Student: The target is a DUF3024 domain-containing protein from Planctomycetia.

Target sequence: MKSSKSGGRKSSGSGKGQGGAVAAPRPVILDFVQNRIAAYDGMMGGGVGVRKDRHGYTLFREDCGEPLARLRPQADGRFAVLYWNVFNERWRSVGDFGDVVLTLDDALEYIAKDPMDCFWR

Starting minibinder sequence: MLREIFRKIEKLVLEIAKNNGSPIIKDLIANRVGKEAKRLYKEGVDPEEILRQAKELIKKKDKKFLKKKNQ

Predicted starting complex, target first:
């Protein structure tokens, strides 16, 4: 029997670095959530801006500035999804019995599908 | 003025969608109709025409949500 050195240990870390490009000279993209939202919008045809503030991530229509949705981070890493109420000028929950809380990707899909007809025209 | 149009829209939703028992659905109908009314107002559409279109949109949305509720 030959070559029995099948040790699974490596003397040096072989972890793969994140990011496809080495430190490219581009704007600092520290906010993964904001970047993910922008990428999703681009995939869907564009036209949605995003801004981050103390209330979370506010999505708005770039052509008119109208508010679209707000994603409020939760302690567990998911997001409460809110819509803009034009009568009260407030962000409100989309759920009948409280917040709709979803992962980021599920929240973006929920906004795009708009099952309650409350984000888009 | 837009506030008066909104007040009239709220009344119209209560009158037209009275058979929809969910207050949240009525709020959603009003909000969707209010967004459209605001758009038309910014475009300079006459308030009476805005309200005429609002009535039709309320009926459409009420029928849509009632169908979902019954299914």
């Amino acid at each position: 029997m030959k070559s029995s050195k099948s040790g699974g240990r490596k003397s040096s870390g072989s972890g793969k670095g994140q990011g496809g490009a080495v430190a490219a000279p581009r704007p600092v993209i520290l906010d993964f959530v904001q970047n993910r939202i922008a990428a999703y919008d681009g995939m869907m045809g564009g036209g949605v801006g995003v801004r981050k503030d103390r209330h979370g991530y506010t999505l708005f229509r770039e052509d008119c500035g109208e508010p679209l949705a707000r994603l409020r981070p939760q302690a567990d890493g998911r997001f409460a999804v809110l819509y803009w109420n034009v009568f009260n000028e407030r962000w409100r929950s989309v759920g009948d019995f409280g917040d709709v809380v979803l992962t980021l990707d599920d929240a973006l899909e929920y906004i795009a599908k708009d099952p309650m007809d409350c984000f888009w025209r | 003025m837009l506030r008066e149009i909104f007040r009239k829209i709220e009344k119209l939703v209560l009158e037209i969608a009275k058979n929809n028992g969910s207050p949240i659905i009525k709020d959603l109908i009003a909000n969707r109709v209010g967004k459209e009314a605001k758009r038309l107002y910014k475009e300079g559409v006459d308030p009476e025409e805005i309200l005429r279109q609002a009535k039709e949109l309320i009926k459409k949305k009420d029928k849509k949500f009632l169908k979902k509720k019954n299914q």

Tutor: All the structures and binding changes we discuss are computed by a prediction model, and none is measured.

Student: What does R39F do to the starting binder?

Tutor: The binder's Arg39, on helix 2, lies against the target's Arg121, bringing two positive charges together. With phenylalanine there, predicted affinity increases greatly. Phe39 still rests against Arg121, so the likely gain comes from removing repulsion while keeping contact, and an aromatic ring is generally a good partner for arginine. This mutant becomes the current lead.

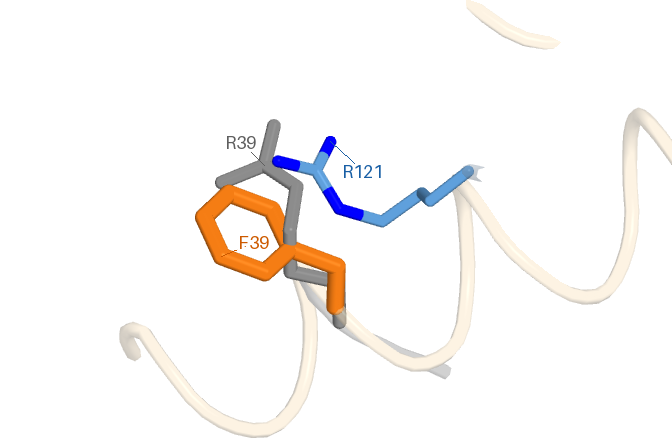
R39F beside the target's Arg121, with the old side chain in gray, the new one in orange and the target in blue. Each close-up shows one of several predicted models, with close polar atoms joined by dashes; the description keeps to bonds found in a majority of the models.

Student: What about N31Y on that lead?

Tutor: Asn31, on the binder's helix 2, hydrogen-bonds to the target backbone at Trp84 and Val86 and touches Asn85. The mutation is predicted to be strongly deleterious. The mutant has no reliable bound arrangement, so its contacts cannot be described. Tyrosine is probably too bulky to replace a small amide that sits so close to the backbone.

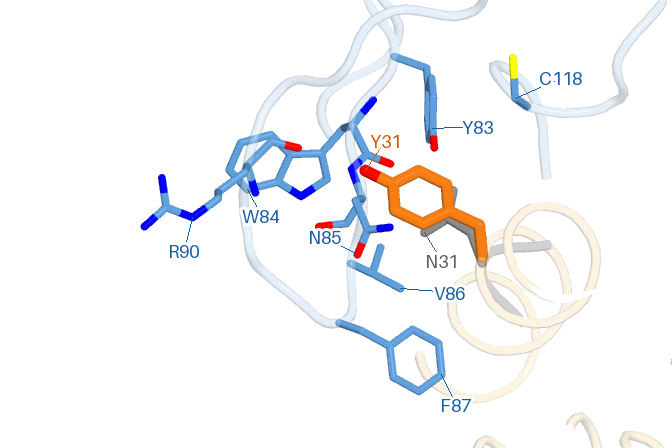
N31Y overlaid on the earlier design's pose, near target residues including Trp84, Asn85 and Val86.

Student: How do E10I and K35F fare together?

Tutor: Glu10, on the binder's helix 1, contacts the target's Phe87. Lys35, on helix 2, lies against the target's Val86 and hydrogen-bonds to the backbone of Cys118 and Phe119. The pair underperforms by a wide margin in silico. Ile10 keeps the Phe87 contact, while Phe35 meets the target's Glu66, Pro67, Trp84 and Val86, and the binder's Arg32 gains contacts with Cys118 and Trp120. These additions may not make up for lysine's lost hydrogen bonds, though either mutation could contribute.

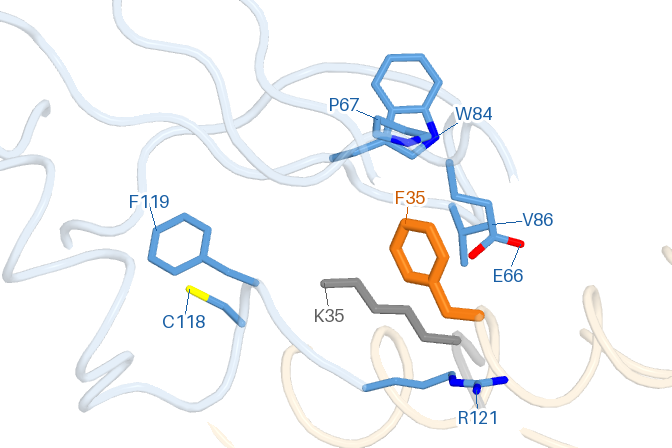
K35F among target residues including Glu66, Trp84, Val86, Cys118 and Phe119.

Student: And E10D with L28A?

Tutor: Glu10 again starts against Phe87, and Leu28, on the binder's helix 2, nestles against the target's Tyr83 and Met116. Predicted affinity decreases sharply. Asp10 still reaches Phe87, but Ala28 only grazes the target's Met116 and Asp117. Lost hydrophobic packing at position 28 is a plausible cause, although this mutant cannot separate the two changes.

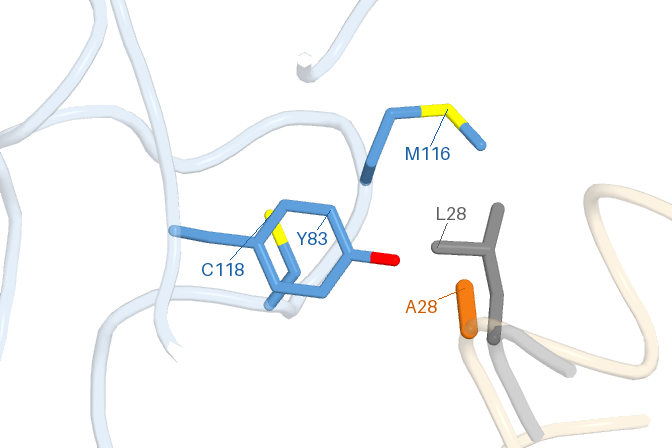
L28A with the target's Tyr83, Met116 and Cys118.

Student: What happens with I24H?

Tutor: The binder's Ile24, on helix 2, sits against Asp96 in a target loop. Histidine is computed to be favorable. It keeps that contact and adds a hydrogen bond to the backbone of the target's Val94, suggesting that this spot suits a side chain able to both pack and make polar bonds. The current lead now carries R39F and I24H.

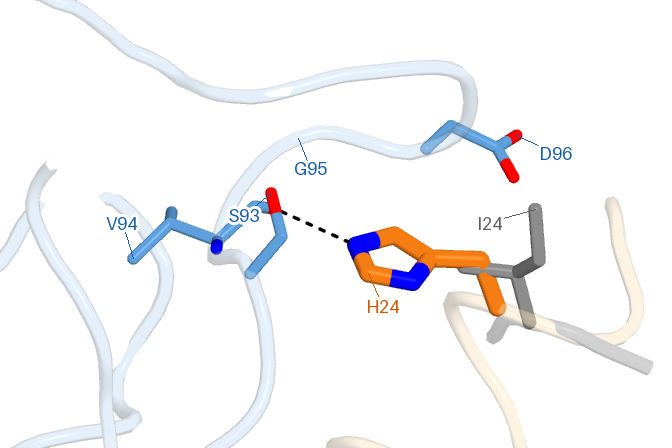
I24H alongside the target's Ser93, Val94, Gly95 and Asp96.

Student: What about combining V33A and K68L?

Tutor: In the binder, Val33 on helix 2 has no consistent contact with the target, while Lys68 on helix 3 hydrogen-bonds to the backbone of the target's Pro115. The combination is predicted to be beneficial. Ala33 makes no lasting contact either, Leu68 only brushes Pro115 and Met116, and the binder's Arg32 stops touching Asp117. The contacts do not explain the gain, and neither mutation can take the credit alone. Both join the current lead.

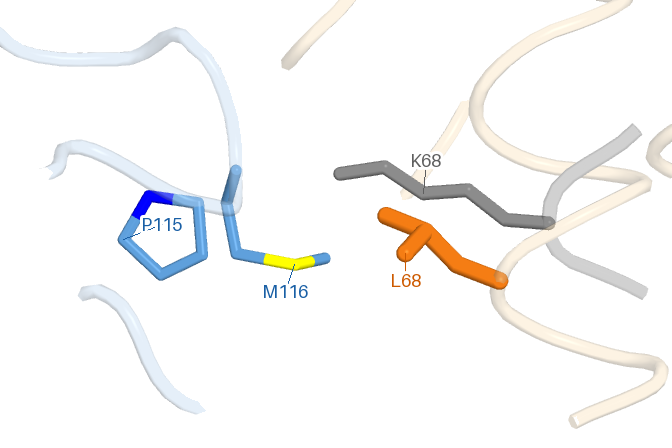
K68L near the target's Pro115 and Met116.

Student: How does E10Y with I25S compare with that lead?

Tutor: The binder's Glu10 touches Phe87, and its Ile25, on helix 2, just reaches the target's Met116. This mutant underperforms in silico. Tyr10 stays against Phe87, Ser25 has no persistent contact, and the binder's Lys38 and Lys42 lose their salt bridges to the target's Glu66. Those losses lie well along helix 2, so its seating may have shifted, though which mutation is responsible is unclear.

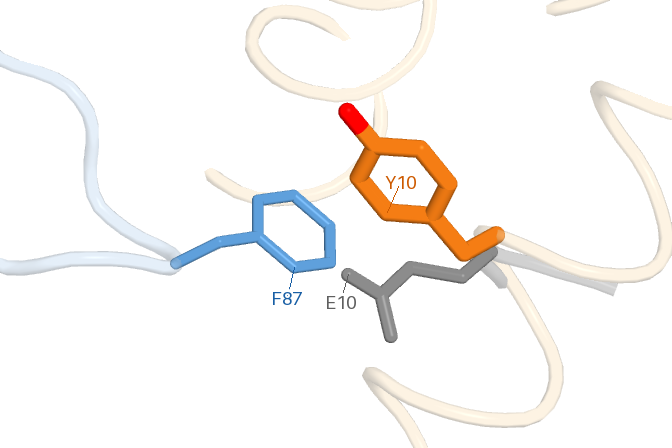
E10Y next to the target's Phe87.

Student: What does H24V do?

Tutor: The binder's His24 hydrogen-bonds to the target's Val94 backbone and lies against Gly95 and Asp96. With valine, predicted affinity decreases. Val24 keeps only the Asp96 contact, and the binder's Asn31 loses touch with Tyr83. Neither valine nor isoleucine can form a side-chain hydrogen bond, which supports the idea that histidine's polar ring is useful here.

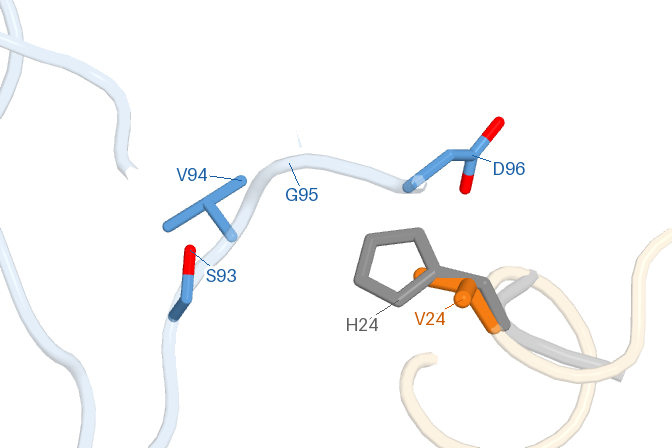
H24V with the target stretch from Ser93 to Asp96.

Student: And R32V together with K35A?

Tutor: Arg32, on the binder's helix 2, rests against the target's Arg121, while Lys35 contacts Val86 and bonds to the Cys118 and Phe119 backbone. The pair is computed to be unfavorable. Val32 meets the target's Asp117 instead, and Ala35 makes only glancing contact with Val86 and Arg121. Losing lysine's hydrogen bonds is again a reasonable explanation, but R32V may share the cost.

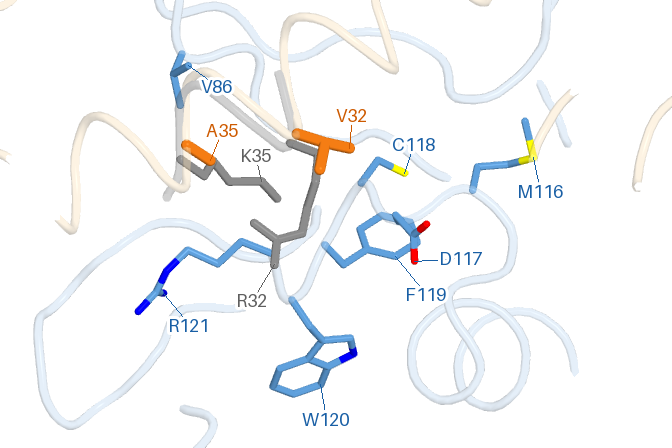
R32V and K35A with the target's Val86 and the stretch from Met116 to Arg121.

Student: What about L12M with F39R?

Tutor: The binder's Leu12, on helix 1, has no regular target contact, and its Phe39 lies against Arg121. These mutations are predicted to be deleterious. Met12 also stays out of contact, while Arg39 puts a positive charge back beside Arg121. Although the binder's Arg32 gains a hydrogen bond to the Arg121 backbone, renewed repulsion is the likely cause, in keeping with the effect of R39F alone.

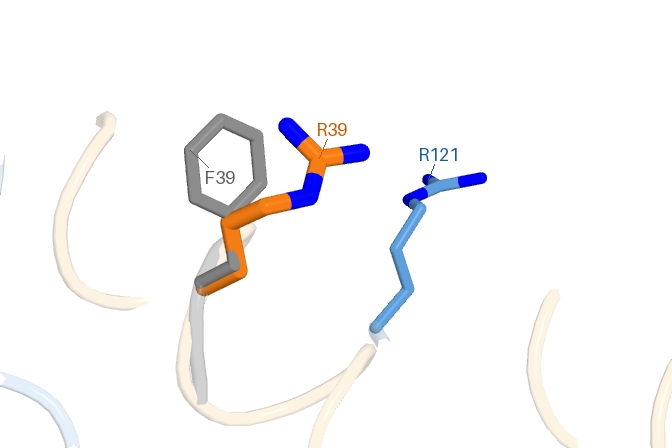
F39R beside the target's Arg121.

Student: How does K42R fare?

Tutor: Lys42, on the binder's helix 2, forms a salt bridge with the target's Glu66. The mutation is predicted to be neutral. Arg42 makes the same bridge, so either positive side chain seems to serve. The current lead keeps lysine.

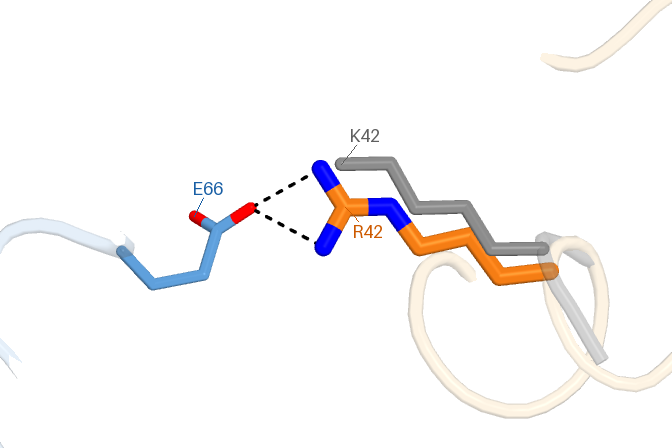
K42R with the target's Glu66.

Student: What happens with N31Q?

Tutor: The binder's Asn31 fits against the target's Tyr83 and Asn85 and bonds to the Trp84 and Val86 backbone. Predicted affinity decreases steeply. Yet Gln31 keeps all those contacts, and the binder's Arg32 adds one with Asp117, so the contacts alone do not explain the drop. Perhaps the extra methylene strains the fit. Together with N31Y, this suggests little tolerance for anything larger than asparagine.

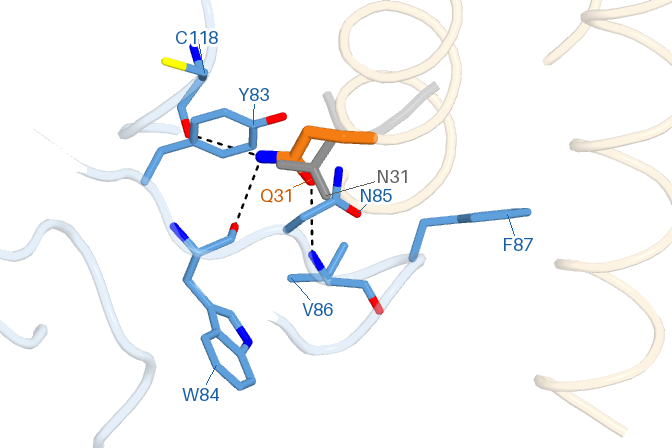
N31Q among target residues including Tyr83, Trp84, Asn85 and Val86.

Student: What does E36A do?

Tutor: Glu36, on the binder's helix 2, makes a salt bridge to the target's Arg121 that first appears with R39F. Alanine underperforms the current lead in silico. Ala36 has no stable target contact, and a new hydrogen bond from the binder's Arg32 to the Arg121 backbone apparently does not replace the charge pair.

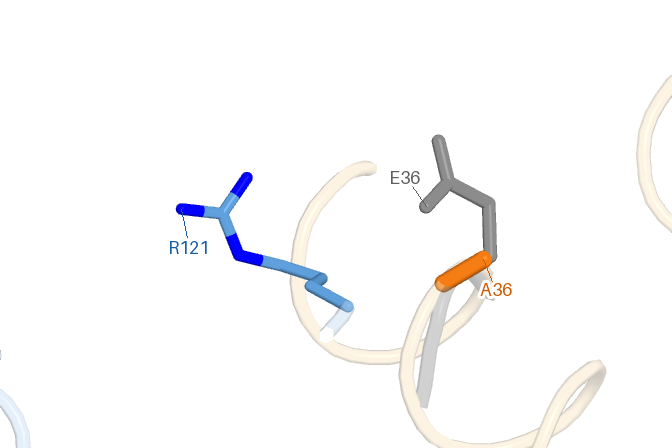
E36A near the target's Arg121.

Student: And E36K?

Tutor: This replaces the same binder glutamate that pairs with Arg121, and it is computed to be unfavorable. Lys36 finds no steady partner, and the binder's Lys38 and Lys42 lose their bridges to Glu66, though Arg32 gains contacts with Asp117 and the Arg121 backbone. Since alanine also does worse, the missing negative charge is the simplest shared explanation.

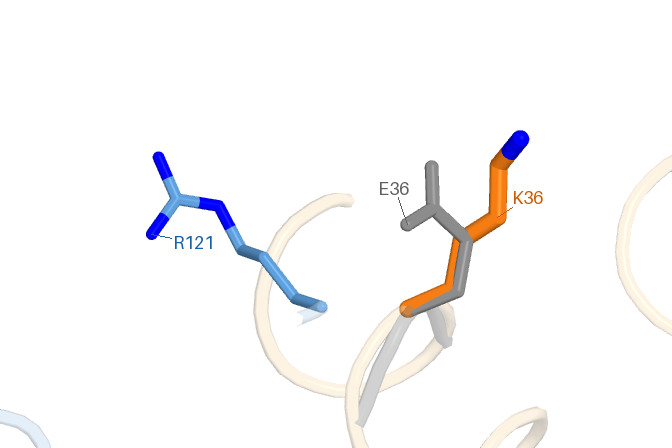
E36K near the target's Arg121.

Student: What about K35I with E36R?

Tutor: The binder's Lys35 touches Val86 and bonds to the Cys118 and Phe119 backbone, while Glu36 pairs with Arg121. With both replaced, predicted affinity decreases. Ile35 leans on the target's Arg121, which Arg36 scarcely reaches, and the binder's Arg32 gains contacts with Asp117 and the Trp120 backbone. Lysine's hydrogen bonds and glutamate's salt bridge are both gone, and either loss could account for the result.

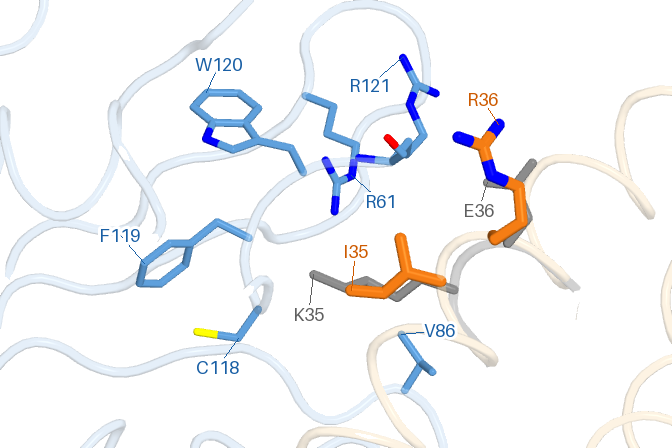
K35I and E36R with target residues including Val86, Cys118, Phe119 and Arg121.

Student: How does F65E turn out?

Tutor: Phe65, on the binder's helix 3, sits against the target's Met116. Glutamate is predicted to be deleterious. Glu65 holds no consistent contact, and the binder's Lys64 loses its salt bridge to the target's Asp117 while Arg32 gains one. A carboxylate is probably a poor substitute for a hydrophobic ring beside methionine.

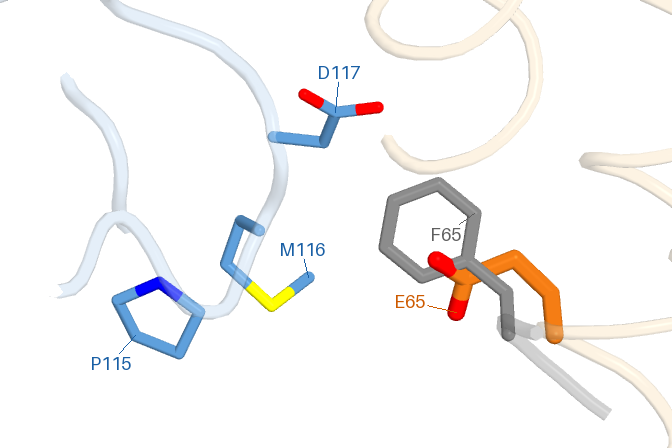
F65E with the target's Pro115, Met116 and Asp117.

Student: Which design ranks best overall?

Tutor: The lead carrying I24H, V33A, R39F and K68L does. It far outperforms the starting design in silico, and its interface is predicted with confidence.

Final sequence: MLREIFRKIEKLVLEIAKNNGSPHIKDLIANRAGKEAKFLYKEGVDPEEILRQAKELIKKKDKKFLKLKNQ

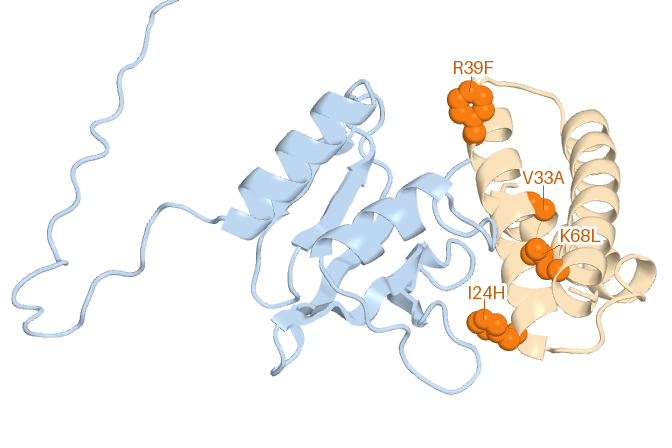
The whole final complex, with the target in pale blue, the binder in pale orange and the side chains that differ from the start as orange spheres.

Student: So what does this target want from a binder?

Tutor: The predictions favor a helix 2 that hydrogen-bonds to the target's backbone. That means asparagine at binder position 31 for Trp84 and Val86, histidine at 24 for Val94, and probably lysine at 35 for Cys118 and Phe119, although position 35 is only ever changed alongside another.

They also favor complementary charges. The target's Arg121 is best met by glutamate at 36 and phenylalanine at 39. Its Glu66 pairs with the binder's Lys38 and either lysine or arginine at 42, while its Asp117 pairs with Lys61 and Lys64.

For packing, the models favor substantial hydrophobic side chains at binder position 65, against Met116, and probably at 28, against Tyr83 and Met116. The binder's Phe6, Ile9, Glu10 and Ala30 surround the target's Phe87, though no mutant isolates their roles.

The predictions argue against enlarging Asn31, placing a positive charge at 36 or 39, and trading the hydrogen-bonding side chains for nonpolar ones, even when the replacement touches more of the target.